# Designing a nanobody against a DUF2693 domain

A tryptophan set in a helix, with a methionine and a phenylalanine nearby, marks the site considered here on a DUF2693 domain-containing protein from Porphyromonas. The binder is a nanobody, numbered sequentially along its chain. Every structure and binding outcome described here is computed, not measured.

Target sequence: MSKTNRIRLSEVMSKAWYLFRTYGTTFSNALKRAWAWFKLRTQMQAGVVEFWFTKSDGTQRQAFGTLRSDLIGEVKGGERKHYEHLQTYWDTEKQDFRCFKLINLAI

Starting nanobody: DVQLVESGGGLVQPGGSLRLSCAASGDFSGKNVAGWYRQAPGKQRELVATIIGFGFAGYADSVKGRFTISRDNAKNTVYLQMNSLRPEDTAVYYCNAMDIFSPSDDDDYWGQGTLVTVSS

The nanobody's CDR2 and framework L47 cover target L9, M13, W17 and F27, while CDR3 lies along target S28, L31, K32 and W35. Each candidate adds mutations to the incumbent, the best design so far, and replaces it only by outperforming it.

## T to K at position 50, D to Y at position 108

This candidate is predicted to bind far less strongly than the incumbent and has no reliable pose. In CDR2, T50 lies against target M13, W17 and F27 and hydrogen-bonds to W17; in CDR3, D108 hydrogen-bonds to target S28. Burying lysine's charge among nonpolar groups is probably costly, although either mutation could be responsible.

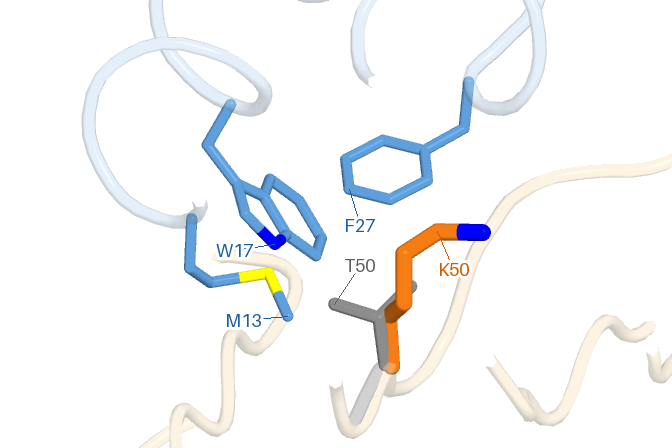
T to K at position 50, laid onto the earlier pose by target M13, W17 and F27, with the old side chain gray, the new orange and target residues blue. These views use one predicted model apiece and draw its polar contacts as dashes; the discussion ignores those that don't recur across predictions.

## T to F at position 50, I to L at position 100

Binding is expected to decrease, again without a dependable pose. Phenylalanine is bulky and cannot reproduce threonine's side-chain hydrogen bonding, so position 50 may need something small. Leucine also reshapes a CDR3 side chain that rests on target L31 and W35.

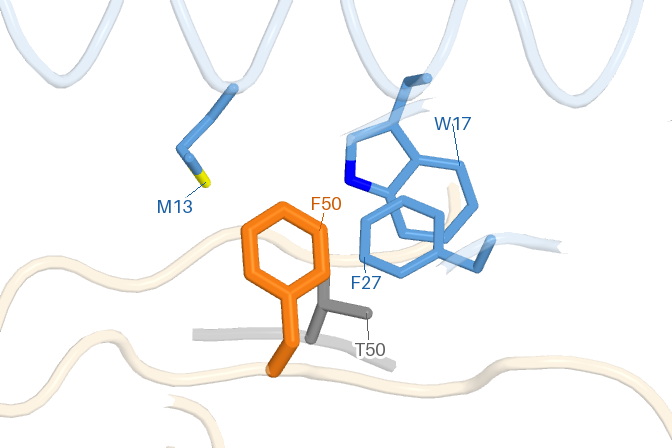
T to F at position 50, with target M13, W17 and F27.

## I to T at position 52, G to S at position 58

The binder with these CDR2 mutations is predicted to underperform the incumbent badly, and its placement is uncertain. I52 covers target L9 and M13, whereas G58 only grazes M13 and W17. Threonine offers less nonpolar surface than isoleucine, a plausible cause.

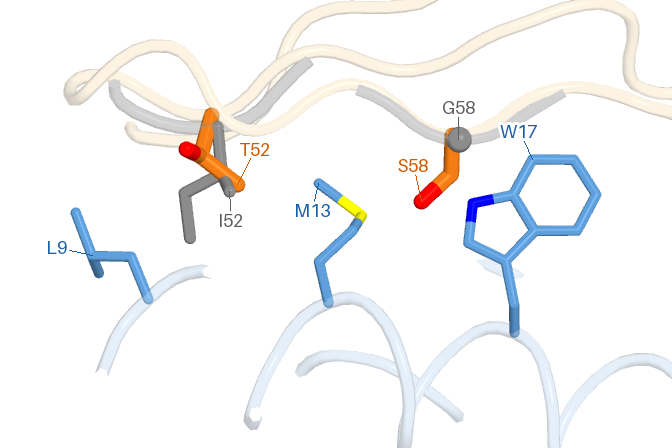
I to T at position 52 and G to S at position 58, laid onto the earlier pose by target L9, M13 and W17.

## F to L at position 56, M to Y at position 98

Modelled binding is about as strong as the incumbent's, so the starting design stays. L56 keeps phenylalanine's contacts with target L9 and S10 and adds M13. Y98 keeps methionine's with target S28 and L31 and adds K32. Binder D107 gains a salt bridge to K32, but T50 loses its packing against W17, so gains and losses may cancel.

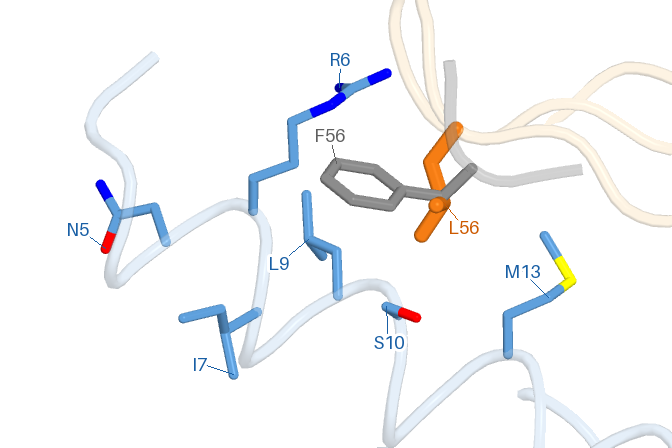
F to L at position 56, with target R6, L9, S10 and M13.

## G to N at position 58, F to Y at position 101

Binding is expected to increase greatly, and this candidate becomes the incumbent. N58 rests against target W17, which glycine scarcely reaches. In CDR3, Y101 preserves the ring contact with target W35, adds L9 and hydrogen-bonds to N5, as its new hydroxyl allows. Binder F54 also engages target M1 and R6, and binder V33 meets M13. Wider coverage probably helps, but the credit belongs to the pair.

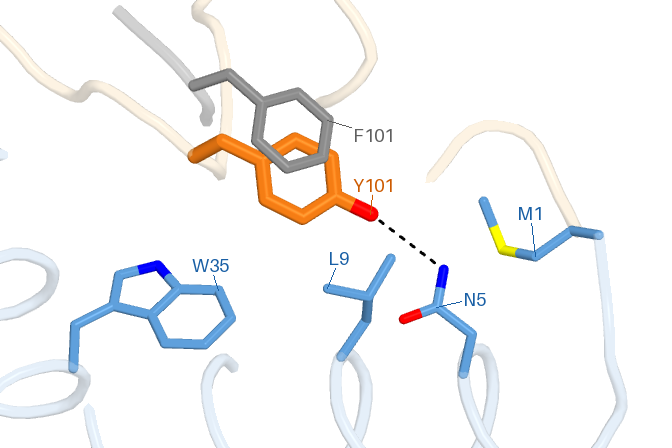
F to Y at position 101, with the old binder laid onto the new pose by target M1, N5, L9 and W35.

## F to I at position 56, P to L at position 103

This binder is predicted to underperform the incumbent. Position 56 trades target M13 for R6 and L9, contacts that neighbouring F54 loses. In CDR3, P103 spans target S28, L31 and K32, but leucine holds only K32, through packing and a backbone hydrogen bond. Proline's rigid ring may help shape the loop against this helix.

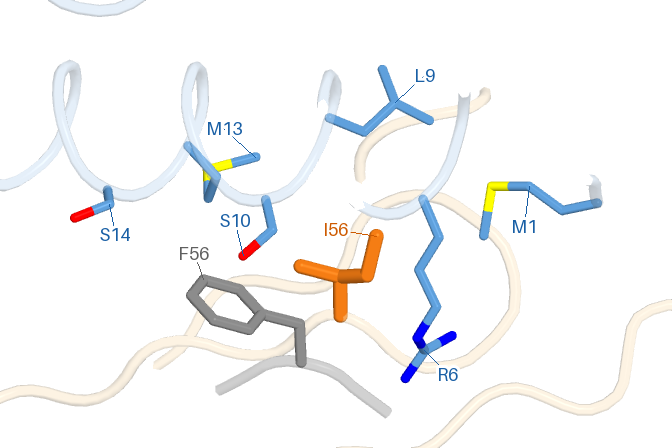
F to I at position 56, with target R6, L9, S10 and M13.

## N to V at position 58, I to W at position 100

The candidate is predicted to bind much less strongly, with no trustworthy pose. In the incumbent, I100 fits among target L9, M13 and L31, and its backbone hydrogen-bonds to W35. Tryptophan may be too large for that space, while valine replaces the amide beside target W17 with a branched, nonpolar group.

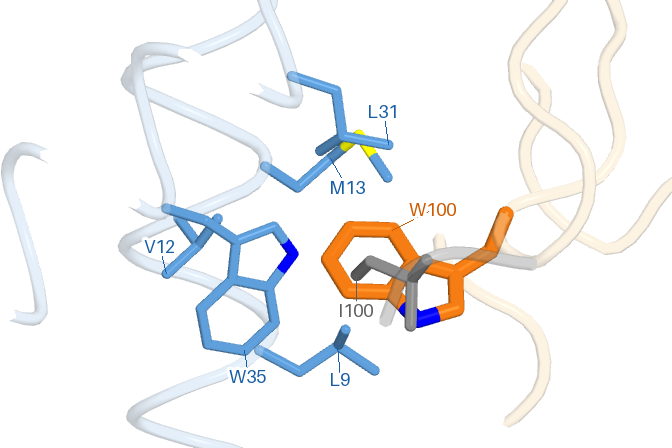
I to W at position 100, with target L9, M13, L31 and W35.

## I to D at position 52, Y to M at position 59

Binding is expected to decrease. D52 retains target L9 but loses M13. M59 makes a backbone hydrogen bond to target R21, which tyrosine only brushes in the incumbent. As with threonine earlier, a polar group at position 52 seems a poor partner for the nonpolar patch.

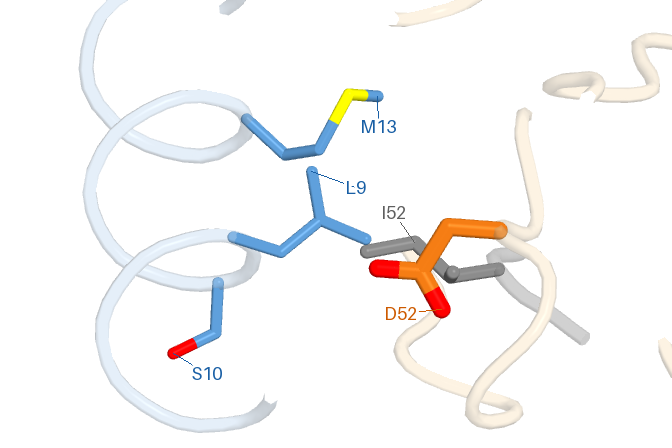
I to D at position 52, with target L9, S10 and M13.

## F to D at position 54, D to N at position 108

In the prediction this binder roughly matches the incumbent, which remains. F54 in CDR2 covers target M1, R6 and L9, whereas aspartate merely skims R6. N108 loses a faint contact with target S28. The contacts do not explain the tie, though attraction between aspartate and arginine might offset the lost packing.

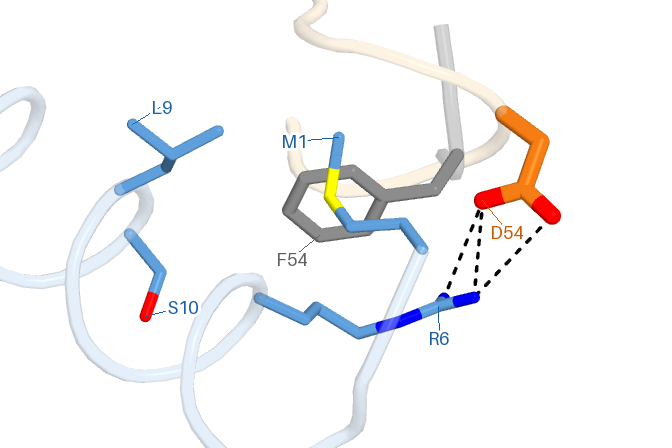
F to D at position 54, with target M1, R6, L9 and S10.

## F to G at position 54, P to L at position 103

Computed binding is far weaker than the incumbent's. G54 makes no lasting contact, L103 hardly reaches target K32, and binder I100 loses target M13. New salt bridges, from binder D61 to R21 and D105 to K32, do not compensate. Both candidates with L103 fall behind, which suggests a role for proline without isolating it.

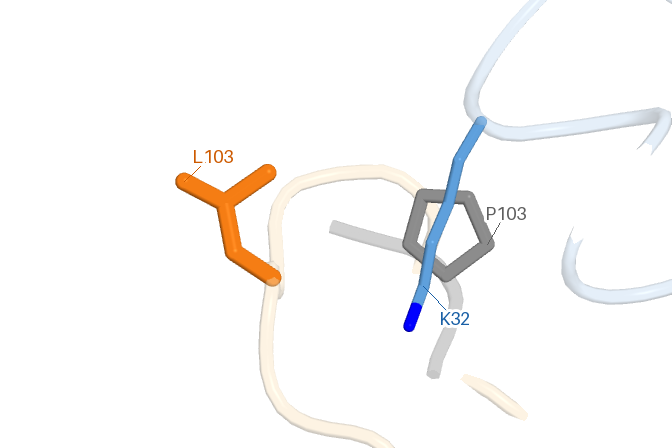
P to L at position 103, with the old binder laid onto the new pose by target K32.

## G to D at position 30, D to S at position 105

Binding is expected to increase, and both mutations join the incumbent. Position 30, in CDR1, has no stable target contact before or after. In CDR3, serine gives up aspartate's hydrogen bond to target S28 for a glancing touch. Binder M98 gains S28, while I100 loses L31. These contacts offer no clear explanation for the improvement.

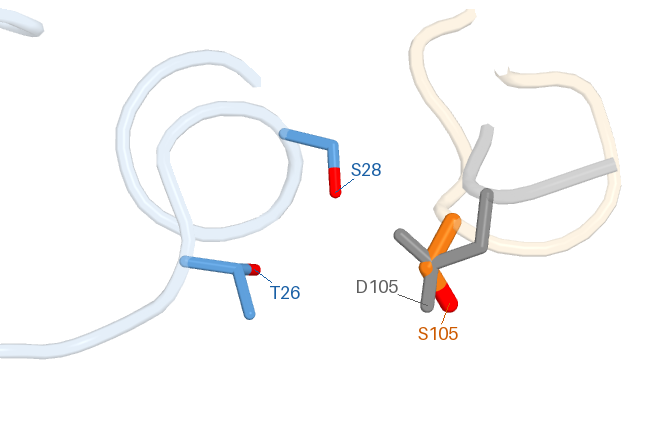
D to S at position 105, with target T26 and S28.

## G to V at position 55, S to D at position 105

This binder is predicted to underperform the incumbent by a wide margin, and no pose is convincing. G55 makes no steady contact, but glycine permits backbone angles that valine resists, so CDR2 may be distorted. The aspartate, beside target S28, merely restores a residue present in earlier well-defined complexes.

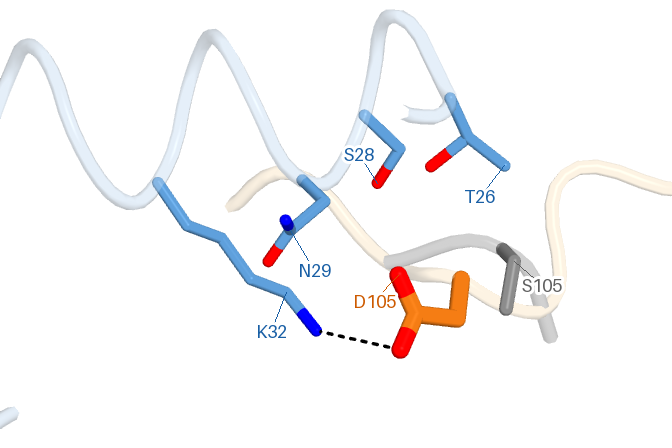
S to D at position 105, with target T26, S28, N29 and K32.

## S to G at position 104, S to D at position 105

The candidate is predicted to bind about as strongly as the incumbent and is not adopted. Both serines only graze target S28; G104 grazes S28 and K32, and D105 grazes K32. This stretch of CDR3 appears tolerant, which points toward V55 as the previous candidate's main problem.

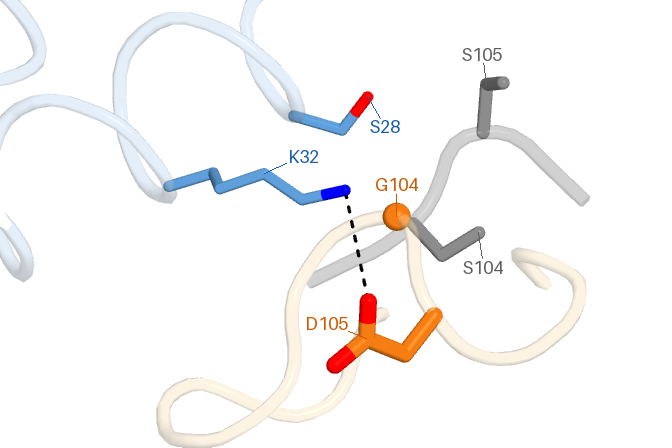
S to G at position 104 and S to D at position 105, with target S28 and K32.

## Y to T at position 101, S to L at position 105

Binding is expected to fall sharply. Tyrosine lies against target L9 and W35, but threonine scarcely reaches W35. L105 gains packing on target K32, while binder P103 loses S28. Threonine retains a hydroxyl, so the missing ring and its reach are the likelier cause.

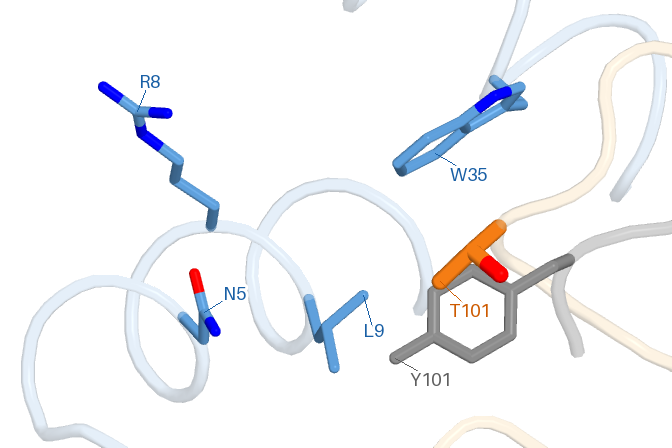
Y to T at position 101, with target N5, R8, L9 and W35.

## V to T at position 33, N to D at position 58

The binder is predicted to trail the incumbent by far. D58 keeps target W17 and adds a salt bridge to R21. However, T33 in CDR1 loosens valine's hold on target M13, and binder I100 loses L9 and M13. Weaker nonpolar packing seems to outweigh the new charge pair.

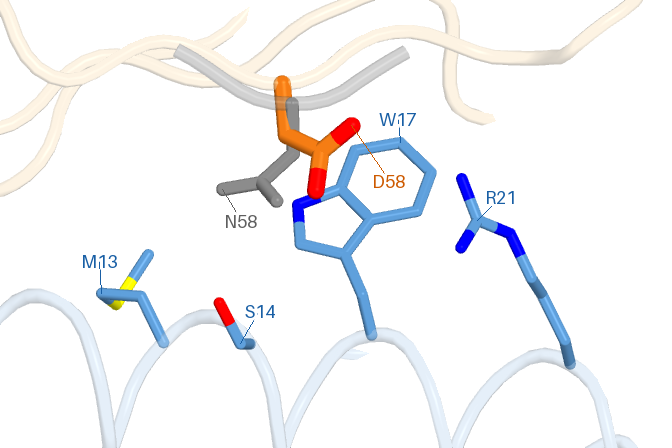
N to D at position 58, with target M13, S14, W17 and R21.

## F to Q at position 54, D to E at position 99

Predicted binding is much weaker than the incumbent's. Q54 abandons target M1, R6 and L9, and binder I100 loses M13. Position 99 in CDR3 only brushes target L31 with either acid. Like glycine, glutamine supplies neither a ring nor a negative charge near R6, although E99 may also disturb its loop.

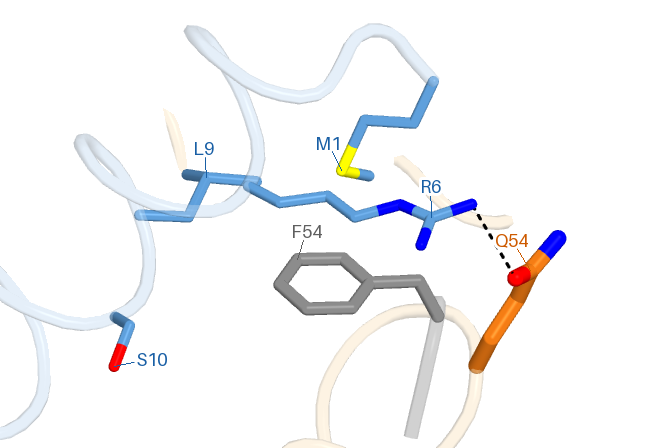
F to Q at position 54, with target M1, R6, L9 and S10.

## V to P at position 33, D to G at position 108

Binding is expected to decrease greatly. P33 still meets target M13, while G108 loses a marginal contact with S28. Binder D30 gains a salt bridge to target R6, but F54 loses M1 and L9, and F56 loses M13. Proline may alter the backbone enough to unsettle neighbouring CDR2.

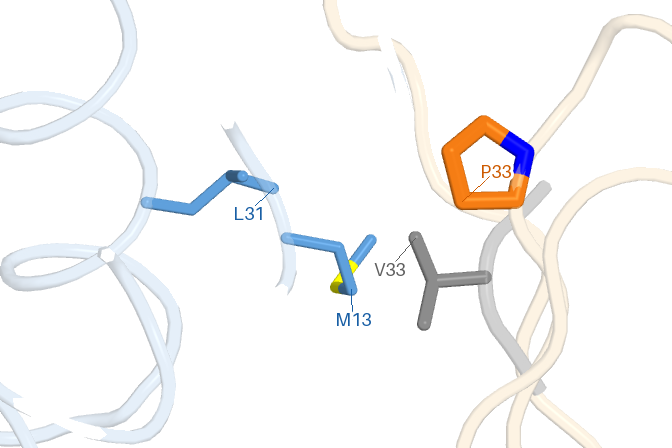
V to P at position 33, with target M13 and L31.

## The resulting design

The best design carries G to D at position 30, G to N at position 58, F to Y at position 101 and D to S at position 105. It is predicted to bind far better than the start, with a confidently modelled interface.

Final nanobody: DVQLVESGGGLVQPGGSLRLSCAASGDFSDKNVAGWYRQAPGKQRELVATIIGFGFANYADSVKGRFTISRDNAKNTVYLQMNSLRPEDTAVYYCNAMDIYSPSSDDDYWGQGTLVTVSS

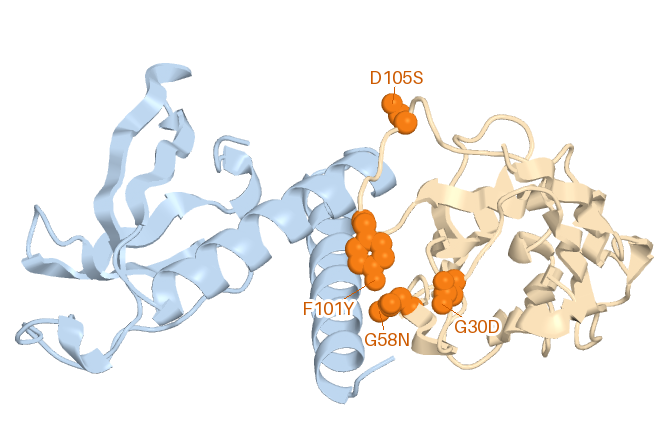
The final complex, with the target pale blue, the binder pale orange and side chains that differ from the start as orange spheres.

## What the target wants

Because mutations come in pairs, individual preferences remain inferences. The predictions favor nonpolar cover for target L9 and M13, supplied by binder V33, I52, F56 and I100. Around target W17, they favor small T50 with its hydrogen bond and neutral N58, alongside the untested L47. Binder Y59 and D61, through a backbone hydrogen bond and a salt bridge, hold target R21.

They also favor an aromatic residue at position 101 spanning target L9 and W35; its hydrogen bond to N5 does not persist in the final model. P103 suits target S28, L31 and K32, and G55 probably preserves CDR2's shape. F54 covers target M1, R6 and L9, although aspartate is tolerated there in one pairing.

The predictions argue against bulk at positions 50 and 100, polar replacements at 33 and 52, proline at 33, and glycine or glutamine at 54. In these models, an added salt bridge does not rescue a design that loses its nonpolar packing.